Q: What are the target and the starting binder?

A: The target is DNA-directed RNA polymerase subunit Rpo4 from Staphylothermus marinus: MSRKPEFRVIETRLLSNPEALKLLSKAHSRIMEKEASAPFMIVKTLDYLKKFSKIDPDKAEEIRNILENYGLREESIVMLMNICPRNVDEARILLEYEERFIETKVVEEIVDKLKQYCRET

The binder is a nanobody that starts as: QVQLVESGGGLVQAGGSLRLSCAASERSKFINNMGWFRQAPGKEREFVAAISLLWGSTDYADSVKGRFTISRDNNKNTISLQMNSLKPEDTAVYYCAASYDVGPPTDPEDANHWGQGTQVTVSS

Predicted starting complex, target first:
């Protein structure tokens, strides 16, 4: 039997891997100030996020804001930030969730912006 | 338990240089950021510099930009602070700090672990 939440949900937001890493590492830091250890699932999730995040968590909000200025859906932005496409072809696959055609020169701009934040392979 | 071991403090004349080092113990996989704070007599502990162990990004207090350089070694368990063009106002106890947060620990309360401190004295 579930209980009614003690808070009101005003909105939800999809998080990219680096954004989730930033939030979860803060929570982990707080737990470790008060406890000898953190829950196993938190540690495992942090291990995943540190391994697979391709953008510095401290810069994640900055690039998210840039991508939002292109009018992209939240799902597309999160996929772009998680995958860090290397070229237009890869980016177009991730942009299939958009309901419109995006001109190649705009997709090129998006890829070029991402390259400024994405970890090189 | 994480232990931070500092070295490199000492006495130097104004305009001179010192290099501080700090090594973290075996618990380094949870430490994501390391840095330096300093505390002069009668003053509160203030941020000096920090470096992300995973990303390598750095942050500096305005008072030390261009003069101090923080770096990390290849295994990411040791950081160094190269202090050039030292001024008498740089005189303080320098504390190594480590954080489980991926953001820079610019506030003392953001640090999870502290070293015991090393004295830097800059004479005029």
């Amino acid at each position: 039997m579930s209980r009614k939440p003690e808070f009101r949900v005003i909105e939800t937001r999809l998080l990219s891997n680096p954004e989730a890493l930033k939030l979860l590492s803060k929570a982990h830091s707080r737990i470790m100030e008060k406890e000898a250890s953190a829950p196993f699932m938190i540690v495992k999730t942090l291990d995943y996020l540190k391994k697979f995040s391709k953008i510095d968590p401290d810069k994640a909000e900055e690039i998210r804001n840039i991508l939002e200025n292109y009018g992209l859906r939240e799902e597309s932005i999160v996929m772009l930030m998680n995958i860090c496409p290397r070229n237009v072809d890869e980016a177009r696959i991730l942009l299939e969730y958009e309901e419109r055609f995006i001109e190649t020169k705009v997709v090129e701009e998006i890829v070029d912006k991402l390259k400024q934040y994405c970890r090189e392979t | 338990q994480v232990q931070l071991v500092e070295s490199g403090g000492g006495l130097v004349q104004a305009g001179g240089s010192l290099r501080l080092s700090c090594a973290a113990s075996e618990r380094s996989k949870f430490i994501n950021n390391m840095g330096w704070f300093r505390q002069a007599p009668g003053k509160e502990r203030e941020f000096v510099a920090a470096i992300s162990l995973l990303w390598g990004s750095t942050d500096y207090a305005d008072s030390v930009k261009g003069r101090f350089t923080i770096s990390r070694d290849n295994n990411k368990n040791t950081i160094s602070l190269q202090m050039n063009s030292l001024k008498p106002e740089d005189t303080a106890v320098y504390y190594c700090a480590a954080s489980y947060d991926v953001g820079p620990p610019t506030d003392p309360e953001d640090a999870n672990h502290w070293g015991q401190g090393t004295q830097v004295t800059v004479s005029s």

All structures and outcomes here are predictions, with no binding measurements behind them. Numbering runs sequentially along each chain, without an antibody scheme.

Q: Where does the nanobody sit?

A: On a largely helical surface. CDR1 meets the target's His28, Val43 and Lys50, CDR2 covers its stretch from Ser53 to Pro57 along with Arg119, and CDR3 lies along its helix from Leu21 to Met32.

Q: What happens with Trp55→Asp in CDR2 and Gly103→Asn in CDR3?

A: Predicted affinity falls sharply. Trp55 lay against target residues Ser53 through Pro57 and Arg119, while Gly103 only grazed the target's Asp58. The new design has no reliable pose. Replacing a broad ring with a short acid near the target's Asp56 may be costly, but the swaps cannot be separated here.

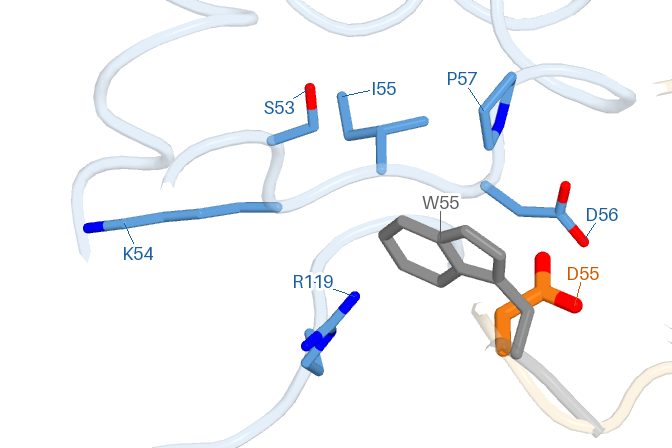
Trp55→Asp, overlaid on the earlier pose, by target Ser53 to Pro57 and Arg119, with the old side chain gray, the new orange and target residues blue. Only one of the repeated predictions is pictured each time, with dashes for its possible hydrogen bonds; the text counts only contacts that most of the models share.

Q: And Leu54→Tyr in CDR2 with Asn112→Ser in CDR3?

A: The modelled interface deteriorates. Tyr54 rests on the target's Lys50 as leucine did and adds a backbone hydrogen bond to its Arg119. The shorter Ser112, however, loses asparagine's hydrogen bonds to the target's Ser29, and the binder's Asp101 and Val102 also shed contacts. A loosened CDR3 is a plausible cause.

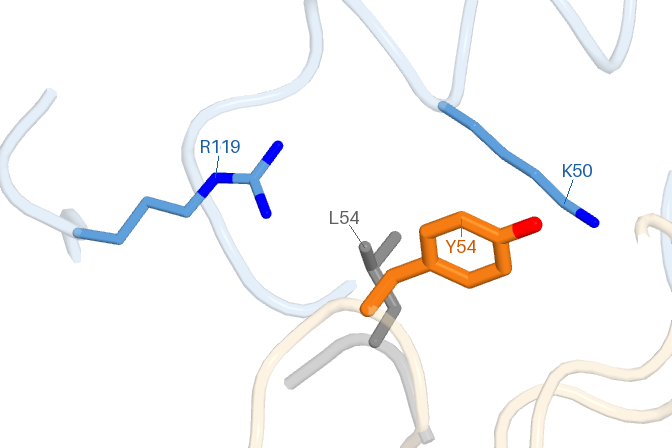
Leu54→Tyr beside target Lys50 and Arg119.

Q: What does Phe30→Leu do in CDR1?

A: Predicted affinity stays about level. Phenylalanine touches the target's His28 and Val43, whereas leucine reaches only His28. The ring seems dispensable, but the starting design remains the best so far.

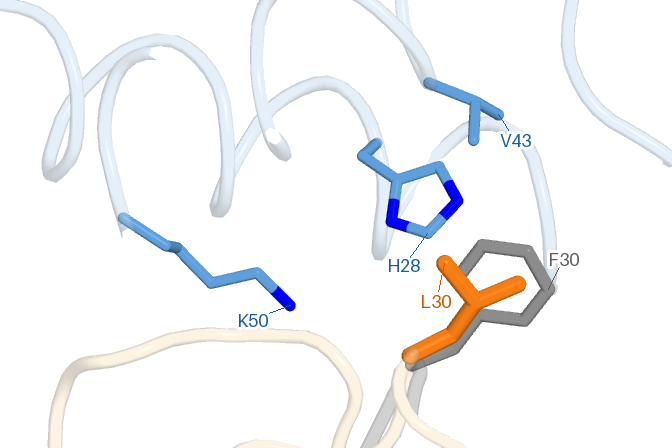
Phe30→Leu near target His28, Val43 and Lys50.

Q: How about Trp55→Asn alone?

A: That design is far inferior by the score. Tryptophan's broad contact with the target loop and Arg119 gives way to no dependable pose at all. A short polar side chain apparently cannot hold this patch in the starting design.

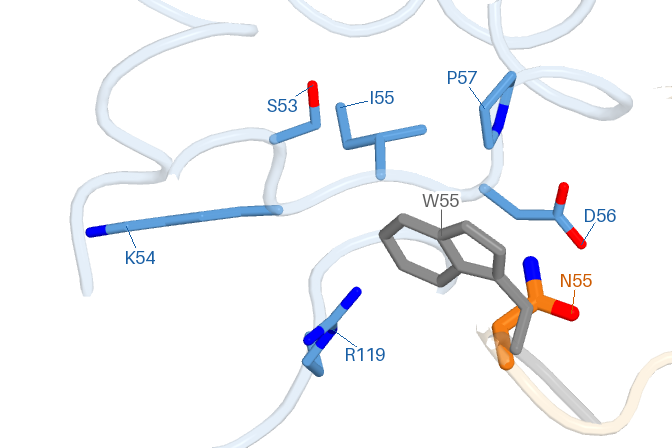
Trp55→Asn, overlaid on the earlier pose, by target Ser53 to Pro57 and Arg119.

Q: What comes of Phe30→Ile together with Tyr100→Leu in CDR3?

A: The modelled interface deteriorates severely, leaving the binder's placement uncertain. Phe30 met the target's His28 and Val43, and Tyr100 its His28, Ser29 and Met32. Removing both rings around that histidine may strip too much surface, though either swap could be responsible.

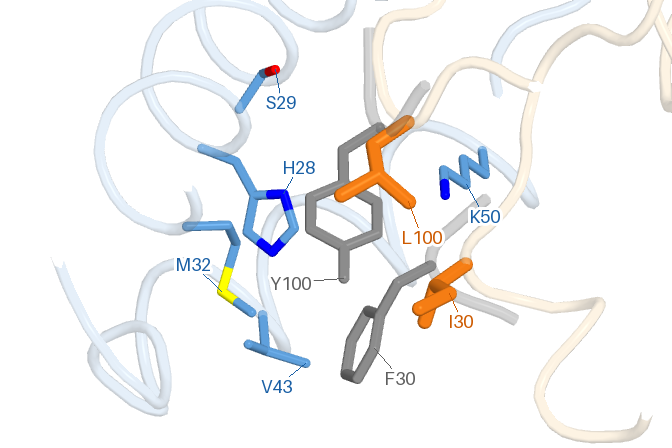
Tyr100→Leu and Phe30→Ile among target His28, Ser29, Met32, Val43 and Lys50.

Q: And Gly103→Thr with Thr106→Lys, both in CDR3?

A: Predicted affinity rises, making this the best design so far, and both swaps carry forward. Where glycine hardly met the target, Thr103 fits against its Lys22 and Asp58, and the binder's Pro104 also settles on Asp58. Position 106 has no stable contact before or after. The added packing points to threonine, but neither swap is tested alone.

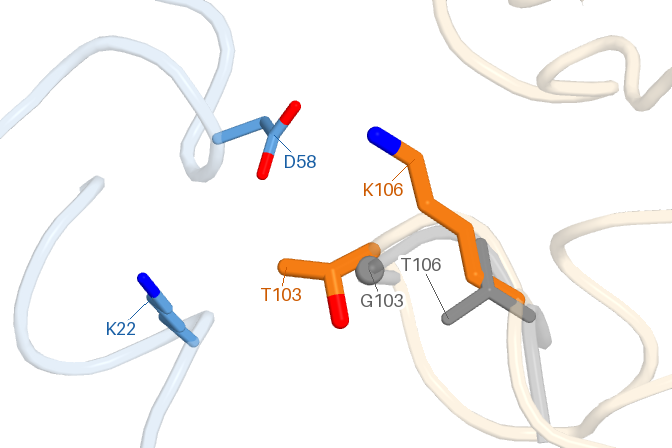
Gly103→Thr and Thr106→Lys, with target Lys22 and Asp58.

Q: On that background, what about Phe30→Trp?

A: The design is about equal by the score and is not kept. The larger ring touches the same target residues, His28 and Val43. Meanwhile the binder's Tyr100 leaves His28 and bonds through its backbone to the target's Ser25, which Asp101 releases. Extra bulk seems merely to rearrange contacts.

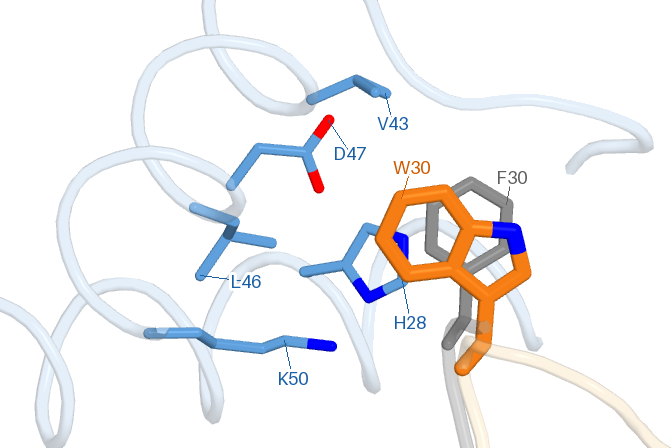
Phe30→Trp near target His28, Val43, Leu46, Asp47 and Lys50.

Q: What does Asn32→Met do in CDR1?

A: The modelled interface improves, and Met32 joins the best design so far. Asparagine hydrogen-bonded to the target's Lys50; methionine packs against it, probably suiting lysine's long hydrocarbon stem. The binder's Phe30 now also reaches the target's Leu46 and Asp47. These gains apparently outweigh CDR3 contacts lost at the target's Leu21 and Ser25.

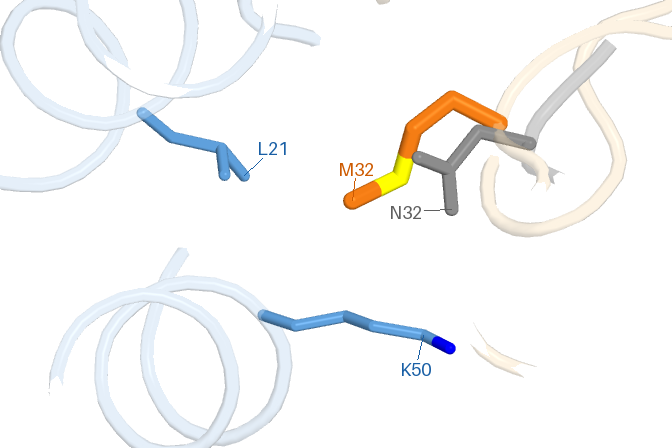
Asn32→Met beside target Leu21 and Lys50.

Q: And Met32→Gln at that same binder position?

A: Predicted affinity falls steeply, so methionine stays. Glutamine is similar in length but only brushes the target's Lys50, and Phe30 withdraws from the target's Leu46 and Asp47. CDR3 regains contacts with the target's Ser25 without making up the loss. Nonpolar character, more than length, seems to matter here.

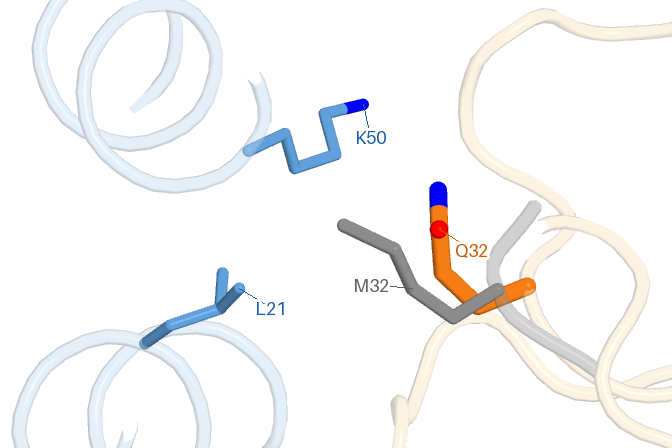
Met32→Gln beside target Leu21 and Lys50.

Q: How does Pro104→Ile fare in CDR3?

A: The modelled interface is no better or worse overall, and proline is retained. By now it only skims the target's Asp58, and isoleucine makes no lasting contact, although the neighbouring Thr103 gains a hydrogen bond to Asp58. This position appears peripheral.

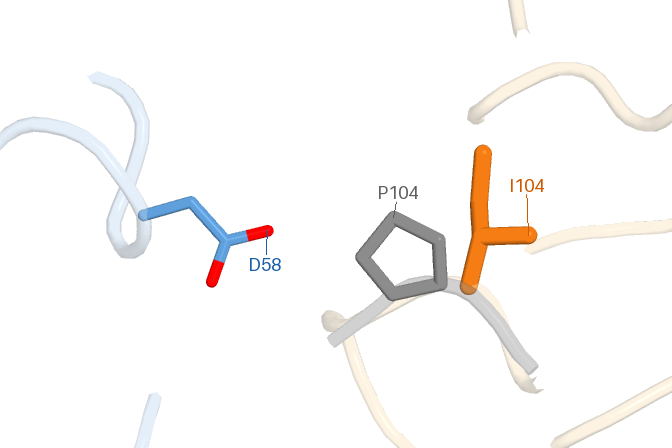
Pro104→Ile near target Asp58.

Q: What about the charge reversal Lys29→Asp in CDR1?

A: Predicted affinity hardly moves, and lysine stays. Both residues hydrogen-bond to the target's Lys50 through their backbone, which may explain why charge matters little. The binder's Leu54 loses a backbone bond to the target's Arg119 without evident cost.

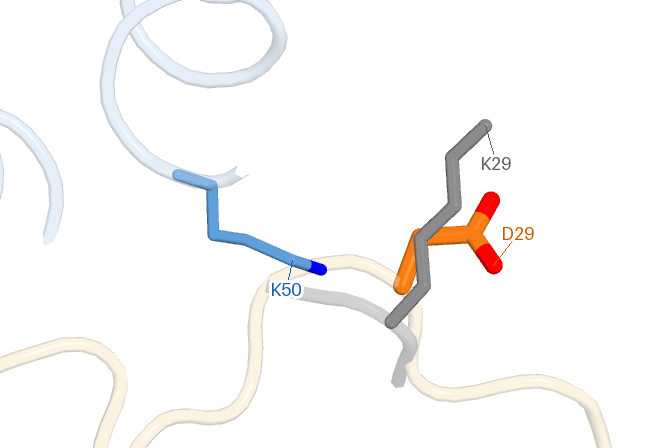
Lys29→Asp beside target Lys50.

Q: And Phe30→Tyr with Tyr100→Trp?

A: This design is much inferior by the score. Tyr30 keeps the target's His28 but loses Val43, Leu46 and Asp47. Trp100 keeps the target's Met32 and gains a backbone bond to Ser25, but leaves His28 and Ser29. The binder's Asp101, Val102 and Asn112 lose contacts too. The added hydroxyl, the larger ring or both may unseat the loops.

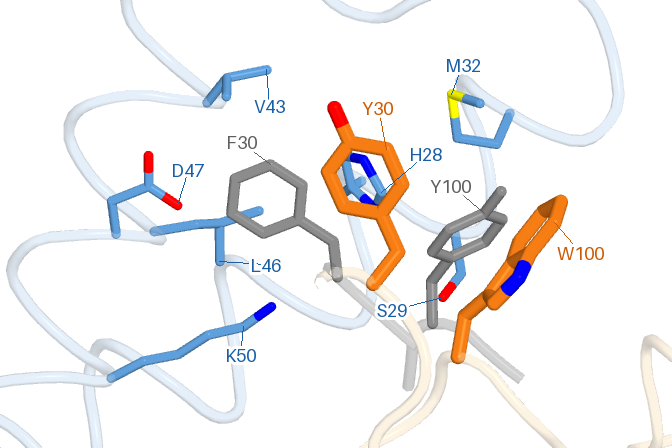
Phe30→Tyr and Tyr100→Trp among target His28, Ser29, Met32, Val43, Leu46, Asp47 and Lys50.

Q: What does Phe30→Leu do on the present background?

A: Predicted affinity rises, and Leu30 enters the best design so far. Leucine holds the target's His28, Val43 and Leu46, giving up only Asp47, while Thr103 gains a hydrogen bond to the target's Asp58. This swap was neutral earlier, when leucine reached only His28. The intervening swaps, perhaps the nearby Met32, seem to let it sit against the nonpolar patch.

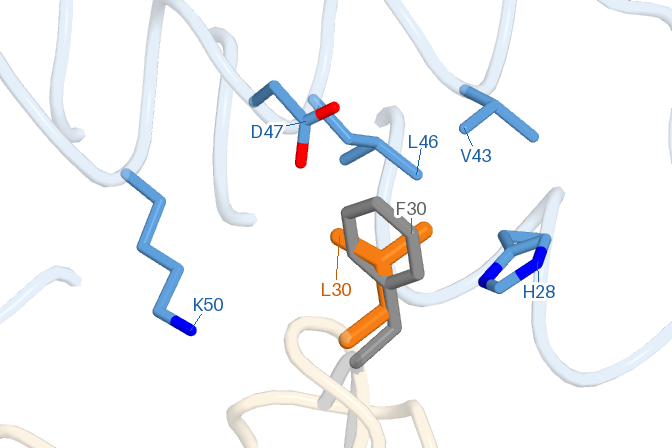
Phe30→Leu near target His28, Val43, Leu46, Asp47 and Lys50.

Q: What follows from Leu30→Glu with Pro104→Val?

A: The modelled interface deteriorates badly. Glu30 loses all of leucine's contacts with the target's His28, Val43 and Leu46. Val104 forms a backbone hydrogen bond to the target's Asp58, which proline scarcely reached. An acid facing a nonpolar patch is the likelier culprit, although it is not tested alone.

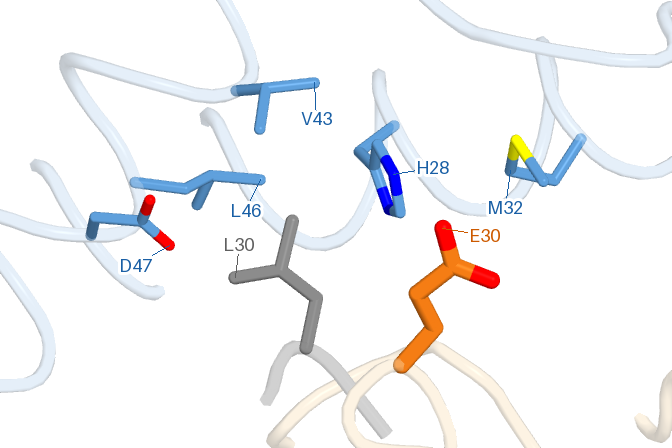
Leu30→Glu near target His28, Met32, Val43, Leu46 and Asp47.

Q: And Leu54→Ile?

A: By the score it is a tie, so leucine remains. Leu54 now leans on the target's Arg119 and bonds to it through the backbone; isoleucine contacts the target's Lys50 instead, and Thr103 loses its bond to the target's Asp58. Either long basic side chain seems an adequate neighbour.

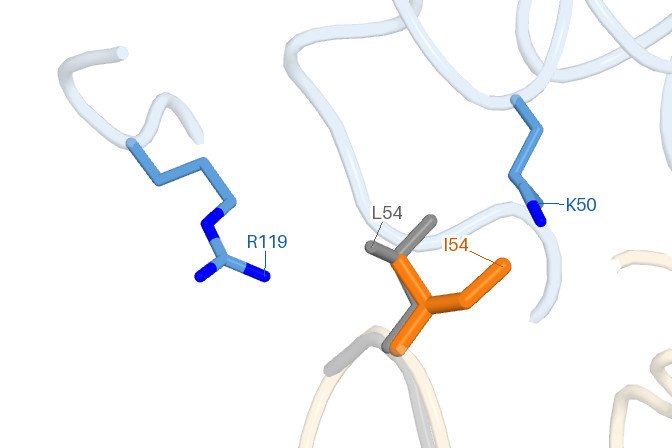
Leu54→Ile beside target Lys50 and Arg119.

Q: What happens with Trp55→Gln?

A: Predicted affinity is essentially unchanged, and the swap is not adopted. Of tryptophan's broad patch, glutamine keeps packing on the target's Asp56 and hydrogen-bonds to its Arg119. The binder's Leu54 picks up the target's Pro57, while Ser57 loses its bond to the target's Asp56. Glutamine may cope where asparagine did not because it reaches further, or because the other loops now supply more support.

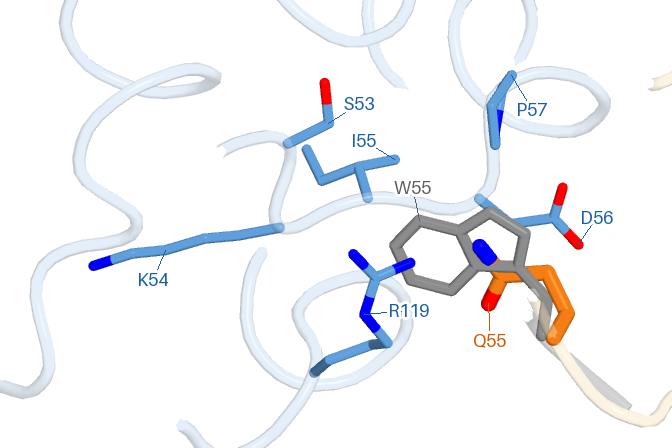
Trp55→Gln by target Ser53 to Pro57 and Arg119.

Q: And Trp55→Phe?

A: The modelled interface holds steady, and tryptophan stays. Phenylalanine gives up the target's Ser53 and Lys54 but still covers Ile55, Asp56, Pro57 and Arg119, suggesting that a smaller ring is enough.

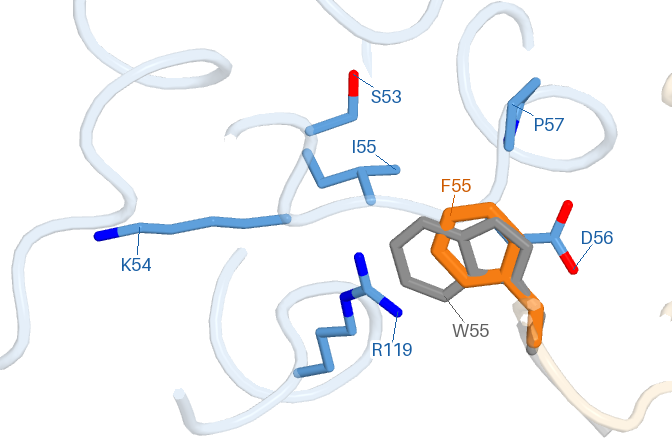
Trp55→Phe by target Ser53 to Pro57 and Arg119.

Q: How does the binder fare with Leu30→Asp and Met32→Phe?

A: It is inferior by the score. Asp30 keeps the target's His28 and forms a salt bridge with Lys50, but abandons Val43 and Leu46 and sits near the like-charged Asp47. Phe32 extends methionine's contact with the target's Lys50 to Leu21 and Ser25. The acid's lost packing and repulsion may outweigh these gains; phenylalanine's own effect is unknown.

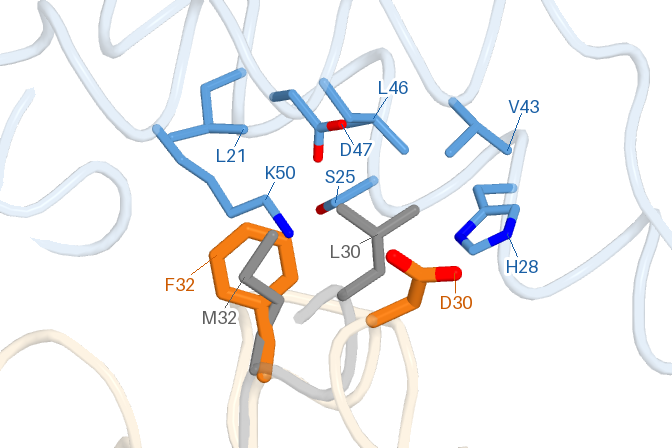
Leu30→Asp and Met32→Phe among target Leu21, Ser25, His28, Val43, Leu46, Asp47 and Lys50.

Q: Which design is best overall?

A: The one carrying Phe30→Leu, Asn32→Met, Gly103→Thr and Thr106→Lys. It is far superior to the start by the score, with a confidently predicted interface: QVQLVESGGGLVQAGGSLRLSCAASERSKLIMNMGWFRQAPGKEREFVAAISLLWGSTDYADSVKGRFTISRDNNKNTISLQMNSLKPEDTAVYYCAASYDVTPPKDPEDANHWGQGTQVTVSS

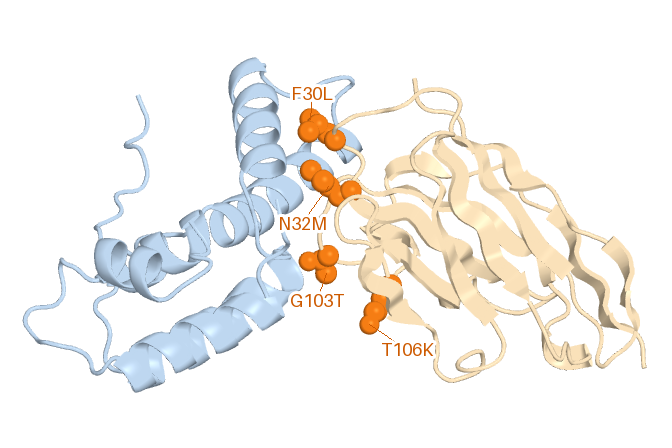
The final complex, target pale blue and binder pale orange, with side chains that differ from the start as orange spheres.

Q: What does this target want from a binder?

A: In CDR1, the predictions favor nonpolar packing: leucine at position 30 against the target's His28, Val43 and Leu46, and methionine at 32 along its Lys50. In CDR2, they favor an aliphatic residue at 54 and a ring at 55 over the target's Ile55, Asp56, Pro57 and Arg119, though glutamine serves in the improved background.

In CDR3, they favor keeping Tyr100 on the target's His28, Ser29 and Met32, and Asn112 bonded to its Ser29, although both were changed only in paired swaps. Thr103, introduced with Lys106, supplies a hydrogen bond to the target's Asp58. The unvaried Asp101 and Val102 line the target helix, and Asp110 forms a salt bridge with the target's Arg30.

Binder positions 29 and 104 look tolerant. The predictions argue against polar amides at 32 and short polar residues at 55 and, less certainly, against acids at 30 or replacing the residues at 30 and 100 together.